# Antibody Fv mutants against a Sulfurihydrogenibium azorense protein

The starting design is an antibody Fv, with heavy-chain and light-chain variable domains, modeled against a precorrin-2 dehydrogenase/sirohydrochlorin ferrochelatase family protein from Sulfurihydrogenibium azorense, possibly just one domain of it. All structures and outcomes here are computed predictions, not measurements.

Target sequence: MNPFPIILNIRDKKFLVIGGGKVATEKIKRLLIFTKNITILSPDLTSELKEIVDKEHLTYISQKYAPELISDYDIIIVAVNDIELQKKIYQYAKKITSYVTL

Starting design: VH: EVQLVESGGGLVKPGGSLRLSCAASGFTFSEAVMNWVRQAPGKGLEWVGRIREKTFSDPTDYAAPVKGRFTISRDDSKNTLYLQMNSLKSEDTAVYYCTTLLFDEESRSLQMYWGQGTLVTVSS VL: QSVLTQPPSVSGAPGQRVTISCTGSSSSNGLIDSVYWYQQLPGTAPKLIIYGRNKRPSGVPDRFSASKSGPSASLAITGLQAEDEADYYCQSFDFSEGLQKVFGTGTKVTVL

Predicted structure:
């Protein structure tokens, strides 16, 4: 199956980034080029990501994942370090939202 | 068909203990987040706590009024959720429900399932 | 701890529209932007009728809808019917001491 790139209009789209480590930090830095409508869900953040959250006034939820938290978001970015947890979140989010990425 | 059946409610004196059970069927219990919710007679709904899948370290959260007194556990081999209630107080008198939020493949929507509830009465 | 305040009761005639407000005591309740709504018929367990911003479980009629503005959420019931007479609860989250679920104070809907 051949992938086809599209340009997605993310105006008014709410992003949820699940995770607060190095991977999440890098994904948020790239995402900030396009939007600030970003919520981060993670018990802890890297020092760099904490500074980004403060500087850019991003929404931060300092909690562990629970599936009931993601239903209000349009785009889910799964960036946790635990591979088993990552797979479970990804499979669940694919069922209930339009866009999910790793 | 998803079913949740609570049991173990009854009359208990203040300071006593009681263990509630919730028998689950019709879904993959080990992959579900489970909650306890209570309702005092004639009153509103109050969340008691949750337990996540075993893959989480520290999988439980509790409401402030019950923290330290109540313990939620699960036995995935028996598809059973438990609520251990210690140091019971009169304000713990309520109908206790187990609940879960599941994605229903057939309807492609989220559904929340509730048991019928079990009554706990704490009275001298 | 956050409190979600609802009016104690609302009423309407059959066919009318009623709304139920759900207002948080702090702006932190709006951070999740996840407000759930429940219907509880007399003598029964509650039933989820709204999740997400305005999504309905299968089997819930589209005359139930929800909206949110800042710390305030609203459930609307249009085309009010006798079977809508029930207690209604909103529910959101409080993050101050772990991930807490918080229910609203409840609203009794009476159909005249």

Numbering is sequential along each chain and follows no antibody scheme.

The Fv sits over the short helix holding target Pro67, Glu68 and Leu69, where heavy-chain Arg50 forms a salt bridge with Glu68. CDR-H2 meets target Lys64, Tyr65 and Leu85, while CDR-H3 rests on helical Tyr92, Lys95 and Ile96. CDR-L3 covers target Ile61, Gln63 and Leu69, and CDR-L1 and CDR-L2 face the acidic loop carrying Asp72 and Asp74.

## 1. Light-chain p.Leu31Tyr, p.Ser34Thr and p.Arg53Thr

Predicted binding with these mutations holds, and the starting design remains the running best. In CDR-L2, Thr53 hydrogen-bonds to target Asp72 but lacks arginine's salt bridge to Asp74. In CDR-L1, Thr34 trades hydrogen bonds to Asp72 for packing, and position 31 makes no steady contact either way. Light-chain Lys68 now pairs with Asp72, which may compensate.

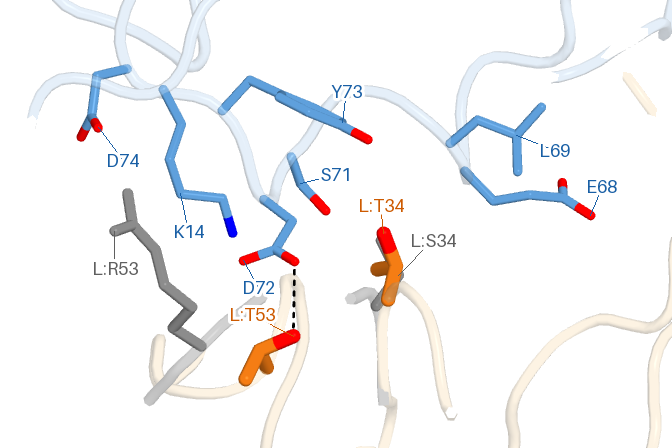
Light-chain p.Arg53Thr and p.Ser34Thr near target Asp72 and Asp74, with old side chains gray, new ones orange and target residues blue. Throughout, dashed lines are the polar contacts of just the one model drawn; a bond that most other predictions lack is treated as absent in the text.

## 2. Heavy-chain p.Asp58Leu and light-chain p.Tyr51His

This pair probably makes no difference to predicted binding and is not kept. Leu58 in CDR-H2 gives up the salt bridge and backbone hydrogen bond to target Lys64, suggesting that both are dispensable. Framework position 51 only grazes target Ser71 with either ring.

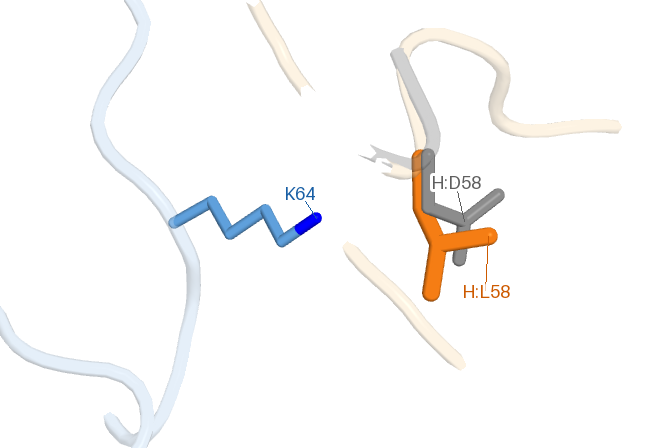
Heavy-chain p.Asp58Leu with target Lys64.

## 3. Heavy-chain p.Arg52Lys and light-chain p.Gly98Arg

When this pair is modeled, the complex is greatly destabilized, and the mutant is dropped. Arg52 had lain against the like-charged target Lys64 and hydrogen-bonded to the Tyr65 backbone, while Gly98 in CDR-L3 skimmed Gln63. Arginine might crowd the space a glycine leaves, but no reliable pose emerges to show which mutation is responsible.

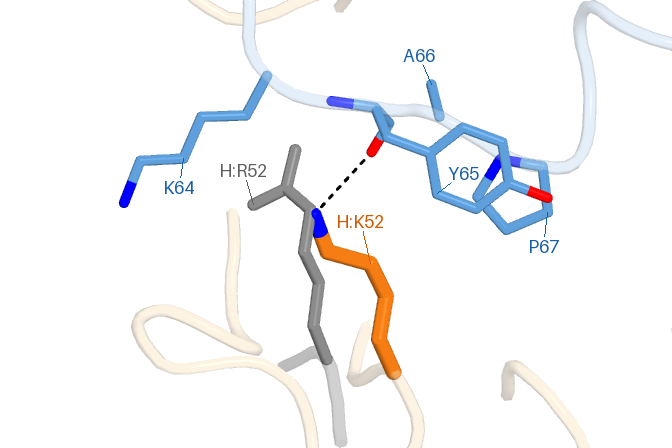
Heavy-chain p.Arg52Lys with target Lys64, Tyr65, Ala66 and Pro67.

## 4. Heavy-chain p.Phe103Ile and light-chain p.Leu31Phe

Evaluated together, these give a binder predicted to bind about as strongly as the running best, which stays. Ile103 in CDR-H3 keeps the packing on target Lys95 and Ile96 and adds Tyr92, which heavy-chain Leu110 leaves. A branched hydrophobe apparently serves this helix face as well as a ring. Position 31 still has no steady partner.

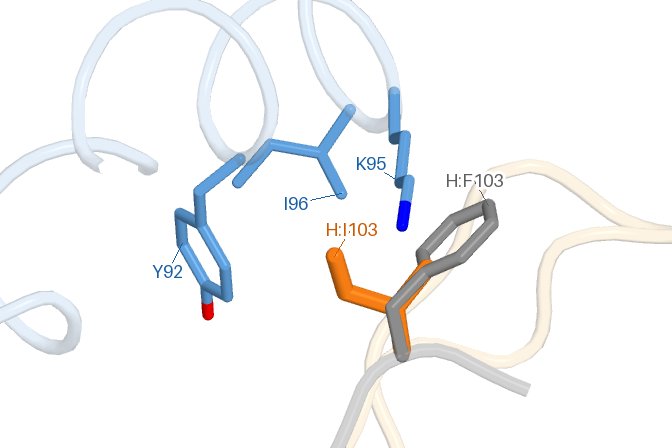
Heavy-chain p.Phe103Ile with target Tyr92, Lys95 and Ile96.

## 5. Heavy-chain p.Ala32Glu and p.Glu53Asp

Predicted binding with these mutations improves, and this mutant becomes the running best. Glu53 in CDR-H2 hardly reached target Lys88, whereas Asp53 packs against it and forms a salt bridge. Heavy-chain Thr55 also gains contact with target Glu84. The shorter acid seems better placed, although Glu32 in CDR-H1, itself without steady contact, could contribute indirectly.

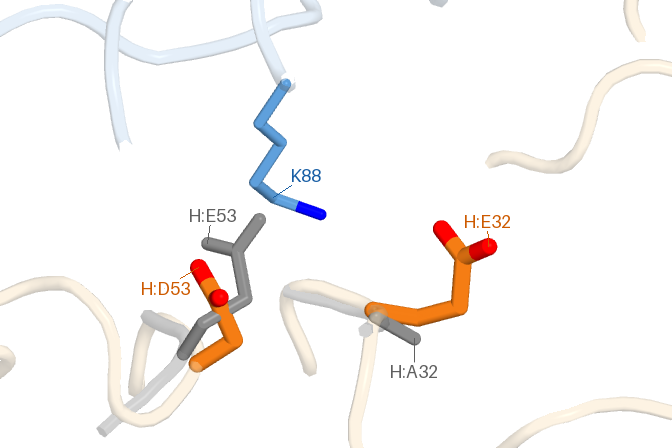
Heavy-chain p.Glu53Asp and p.Ala32Glu with target Lys88.

## 6. Heavy-chain p.Phe56Gln and light-chain p.Tyr51Ser

This pair probably leaves predicted binding unchanged and is not carried forward. Phe56 in CDR-H2 lay against target Tyr65 and Leu85. Gln56 keeps the Leu85 contact and hydrogen-bonds to the Tyr65 backbone, plausibly an even exchange. Ser51, like the tyrosine, stays at the fringe of target Ser71.

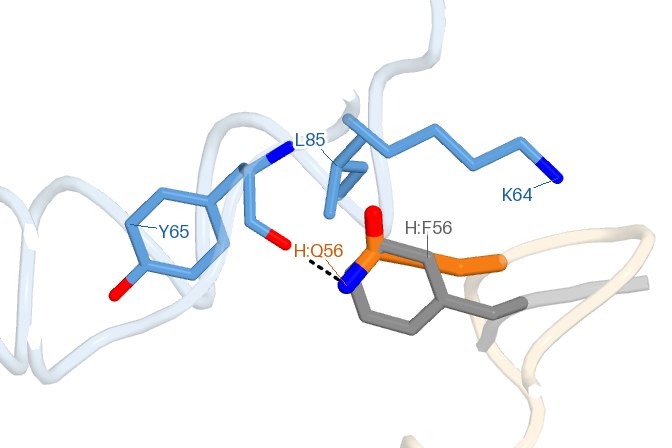
Heavy-chain p.Phe56Gln with target Lys64, Tyr65 and Leu85.

## 7. Heavy-chain p.Val33Glu and light-chain p.Gly52Val

When these are modeled, the complex is destabilized, so neither is kept. The Fv adopts a different pose. Glu33 in CDR-H1 loses valine's packing on target Pro67, and CDR-L2 position 52, formerly beside Ser71 and Asp72, now meets Ile61. Either a charge facing proline or added bulk at the glycine could drive the shift.

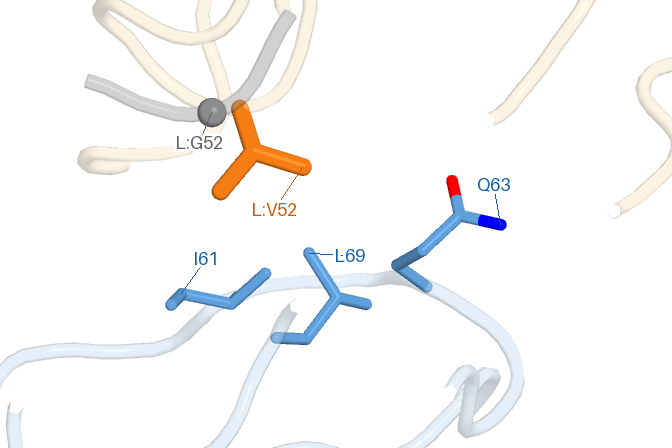
Light-chain p.Gly52Val with target Ile61, Gln63 and Leu69, the old binder laid onto the new pose.

## 8. Heavy-chain p.Phe103Leu and p.Leu110Pro

Evaluated as a pair, these CDR-H3 mutations give far weaker predicted binding than the running best and are discarded. Leu103 still rests on target Lys95, but Pro110 largely loses leucine's hold on Ile96. Since isoleucine is tolerated at 103, proline is the likelier cause: it shortens the reach and constrains the loop backbone.

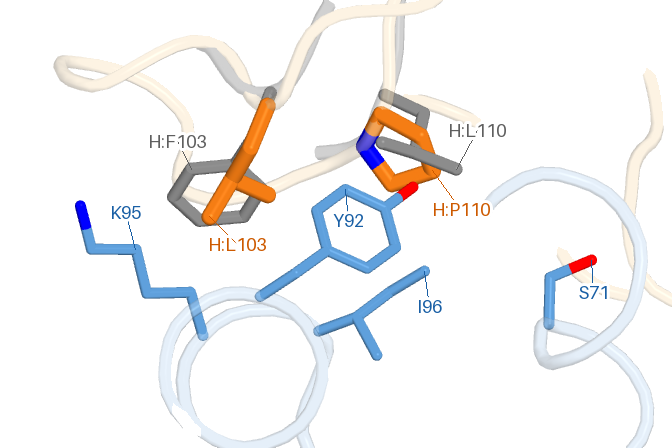
Heavy-chain p.Phe103Leu and p.Leu110Pro with target Tyr92, Lys95 and Ile96.

## 9. Heavy-chain p.Arg52Gln and light-chain p.Leu31Gly

Binding with these mutations is predicted to hold, leaving the running best in place. Gln52 loses the hydrogen bond to the target Tyr65 backbone but also removes a positive charge beside Lys64, and the effects may cancel. Gly31 gains a backbone hydrogen bond to target Lys14, while heavy-chain Asp58 lets go of Lys64. Arginine seems unnecessary at 52.

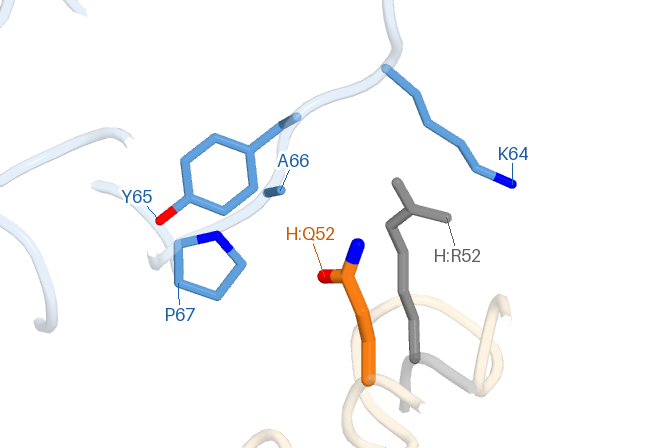
Heavy-chain p.Arg52Gln with target Lys64, Tyr65, Ala66 and Pro67.

## 10. Heavy-chain p.Asp58Ala, light-chain p.Gly52Pro and light-chain p.Arg53Ile

These mutations probably impair binding severely, according to the model, and are dropped. The mutant cannot be placed with confidence. It removes the side chains that paired with target Lys64 and Asp74, although earlier mutants tolerate each loss separately. Their combined loss, the isoleucine, or a proline distorting CDR-L2 beside target Asp72 could be responsible.

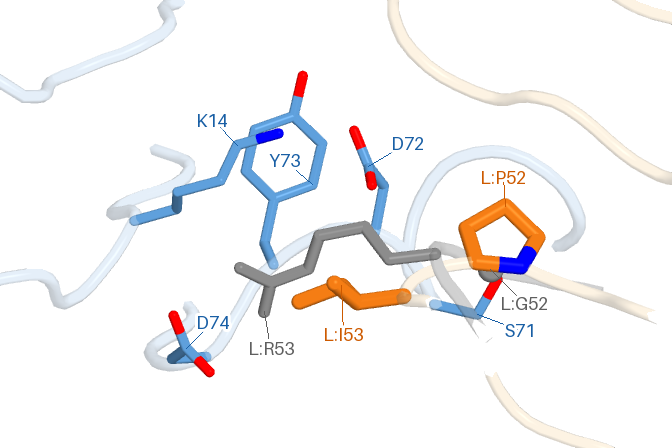
Light-chain p.Arg53Ile and p.Gly52Pro with target Lys14, Ser71, Asp72 and Asp74.

## 11. Heavy-chain p.Phe103Glu, p.Arg108Trp and p.Leu110Phe

When these CDR-H3 mutations are modeled, the complex is strongly destabilized, and none is kept. Phe103 and Leu110 had packed against target Lys95 and Ile96, with Arg108 just brushing Lys95. A carboxylate and bulkier rings may fit this largely nonpolar patch poorly, but without a dependable pose that remains a guess.

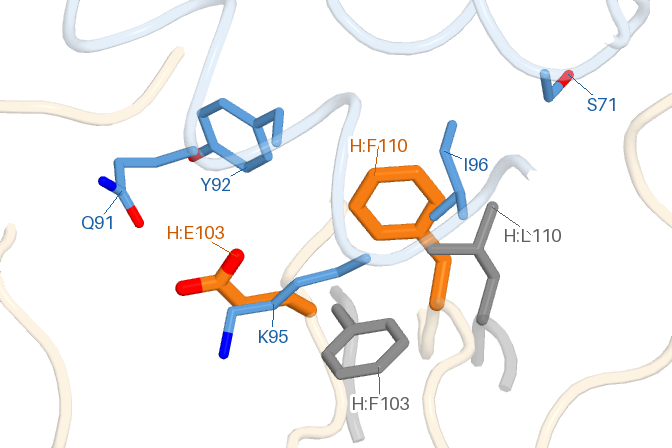
Heavy-chain p.Phe103Glu and p.Leu110Phe with target Tyr92, Lys95 and Ile96.

## 12. Light-chain p.Ser34Tyr and p.Gly52Asn

Evaluated with both mutations, this binder is predicted to bind far more weakly than the running best and is set aside. Tyr34 loses the backbone hydrogen bond to target Asp72 but reaches Ile61, Leu69 and Tyr73, and Asn52 hydrogen-bonds to Ser71. Meanwhile, heavy-chain Arg50 loses target Glu68 and heavy-chain Leu110 loses Ile96. The larger side chains may win local contacts by levering the heavy chain away.

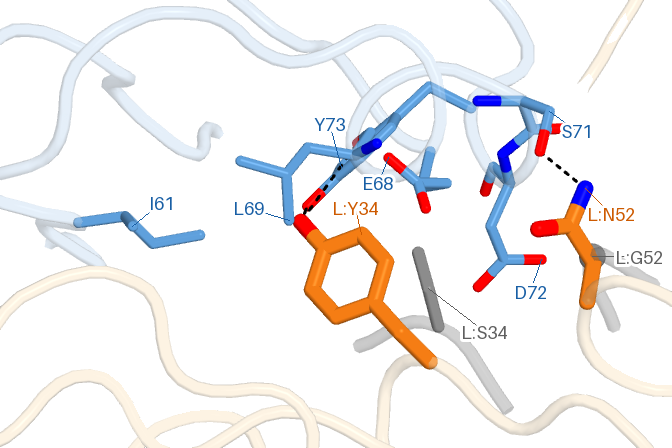
Light-chain p.Ser34Tyr and p.Gly52Asn with target Ile61, Leu69, Ser71, Asp72 and Tyr73.

## 13. Heavy-chain p.Thr55Phe and light-chain p.Ser34Ala

Predicted binding with this pair holds, and it is not adopted. Phe55 in CDR-H2 extends the packing from target Glu84 to Lys88. Ala34 rests against target Asp72, giving up the hydrogen bonds to Asp72 and the Leu69 backbone. Since threonine is also tolerated, modest size may matter more at 34 than hydrogen bonding.

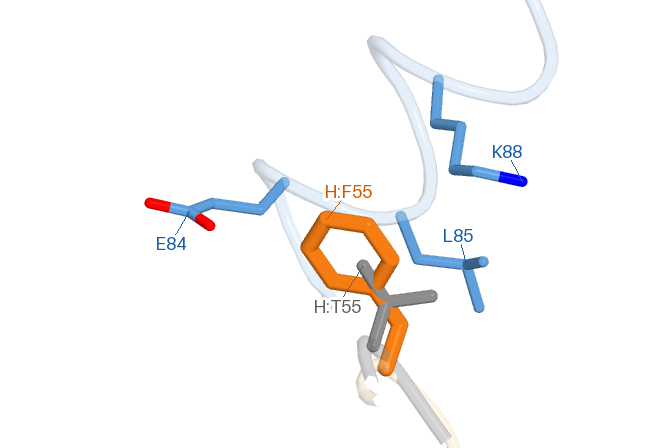
Heavy-chain p.Thr55Phe with target Glu84, Leu85 and Lys88.

## 14. Heavy-chain p.Phe103Ser and light-chain p.Phe95Leu

This pair probably weakens binding in the model and is not kept. Leu95 in CDR-L3 retains target Ile61 and Gln63 but loses Leu69 and the backbone hydrogen bond to Gln63. Ser103 touches target Tyr92 and Lys95, though with little nonpolar surface. Salt bridges to target Lys64 and Lys95 also disappear. Losing either ring could explain the decline.

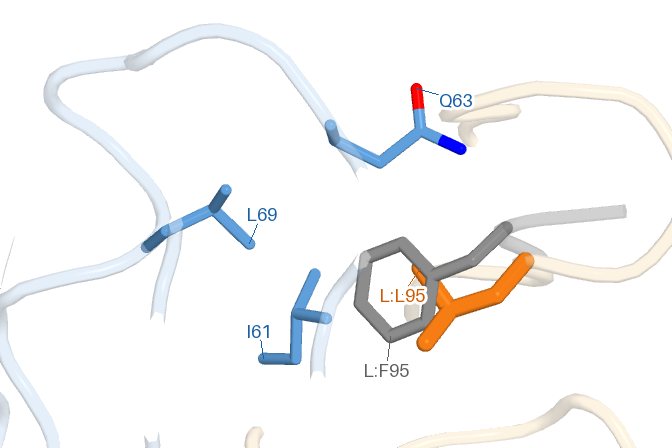
Light-chain p.Phe95Leu with target Ile61, Gln63 and Leu69.

## 15. Heavy-chain p.Arg52Leu, heavy-chain p.Leu110Met and light-chain p.Asp33His

When these are modeled, the complex is stabilized, making this the running best. Leu52 removes the positive charge beside target Lys64, which now pairs with heavy-chain Asp61. His33 in CDR-L1 removes a negative charge beside target Asp72, at the cost of contacts with Tyr73. Both new side chains touch the target only lightly, and Met110 keeps the packing on Ile96. Relief of repulsion is a plausible explanation, though no single mutation can take the credit.

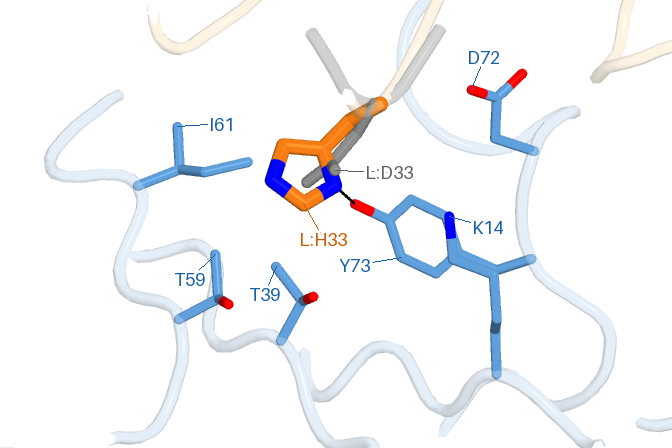
Light-chain p.Asp33His with target Thr59, Ile61, Asp72 and Tyr73.

## 16. Heavy-chain p.Asp104Pro and light-chain p.Leu99Phe

Evaluated together, these give a binder predicted to bind more strongly than the running best, which it replaces. Phe99 in CDR-L3 packs against target Gln63, where leucine had a backbone hydrogen bond and also touched Leu69. Position 104 has no steady contact before or after, but proline may stiffen CDR-H3. Heavy-chain Thr55, Phe56 and Leu101 gain packing on target Leu85, Lys64 and Glu68, respectively, while heavy-chain Val33 leaves Pro67. The gain may come from this resettling.

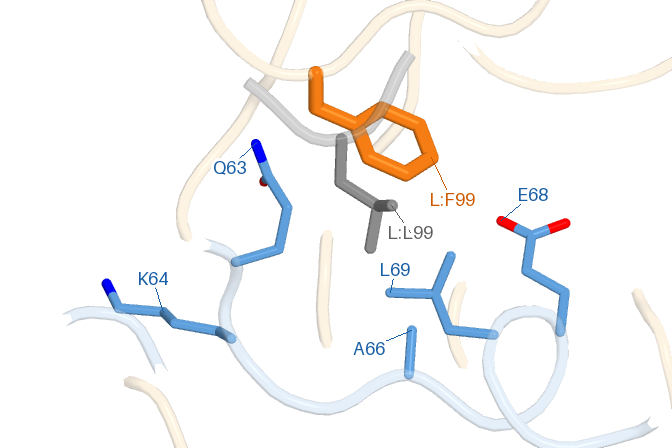
Light-chain p.Leu99Phe with target Gln63, Lys64 and Leu69.

## 17. Light-chain p.Ile32Tyr and p.Lys101Asn

Predicted binding with these mutations worsens sharply, and the running best stands. Lys101 in CDR-L3 had packed against target Glu68 and formed a salt bridge with it, whereas the short, neutral Asn101 makes no steady contact. Light-chain Tyr36 also loses its packing on Glu68. Position 32 merely gives up a glancing contact with target Thr59, so the lost lysine is the likelier cause.

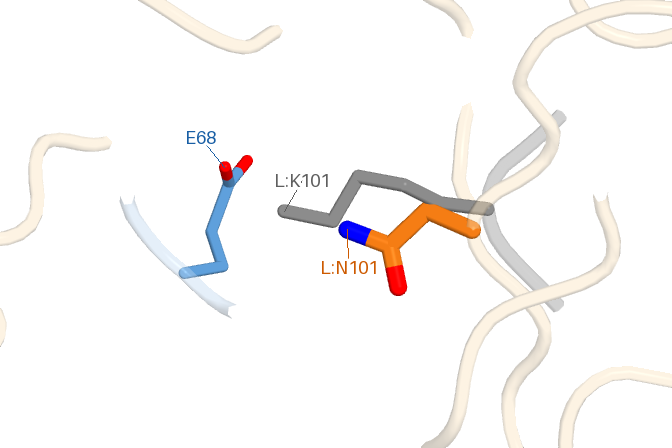
Light-chain p.Lys101Asn with target Glu68.

## The final design

The best design overall is mutant 16, with far better predicted binding than the start and a confidently modeled interface. It carries heavy-chain p.Ala32Glu, p.Arg52Leu, p.Glu53Asp, p.Asp104Pro and p.Leu110Met, plus light-chain p.Asp33His and p.Leu99Phe.

Final design: VH: EVQLVESGGGLVKPGGSLRLSCAASGFTFSEEVMNWVRQAPGKGLEWVGRILDKTFSDPTDYAAPVKGRFTISRDDSKNTLYLQMNSLKSEDTAVYYCTTLLFPEESRSMQMYWGQGTLVTVSS VL: QSVLTQPPSVSGAPGQRVTISCTGSSSSNGLIHSVYWYQQLPGTAPKLIIYGRNKRPSGVPDRFSASKSGPSASLAITGLQAEDEADYYCQSFDFSEGFQKVFGTGTKVTVL

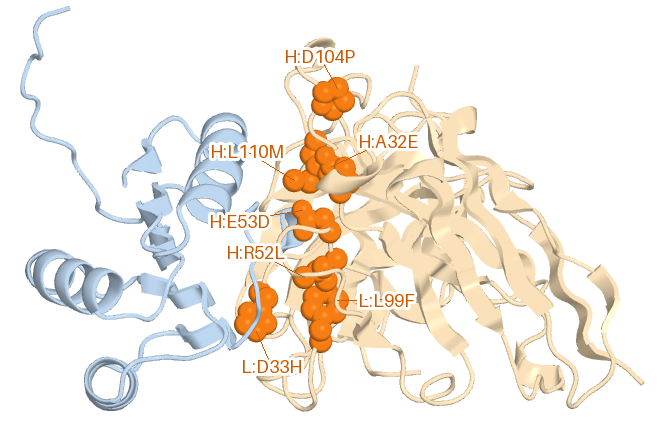
The whole final complex, with the target pale blue, the binder pale orange and side chains that differ from the start as orange spheres.

## What this target wants from a binder

The predictions favor enclosing target Glu68 with a positive partner, light-chain Lys101, and packing from light-chain Tyr36, light-chain Phe93 and heavy-chain Leu101. Alongside it, the target's Ile61, Gln63 and Leu69 surface suits aromatic rings at light-chain 95 and 99.

Elsewhere, the models favor a short acid at heavy-chain 53 for target Lys88 and a sizable hydrophobe at heavy-chain 103 for Tyr92, Lys95 and Ile96. Heavy-chain 110 accommodates leucine or methionine. Neutral residues at heavy-chain 52 and light-chain 33 avoid like charges beside target Lys64 and Asp72. Light-chain Arg53 complements the acidic loop, though threonine is tolerated.

The predictions argue against replacing light-chain Gly52, a bulky residue at light-chain 34, small or charged residues at heavy-chain 103, proline at heavy-chain 110, and removing the lysine that meets target Glu68. Each of these comes from combined mutations, so the blame is inferred. Extra local contacts do not appear to pay when they disturb the rest of the interface.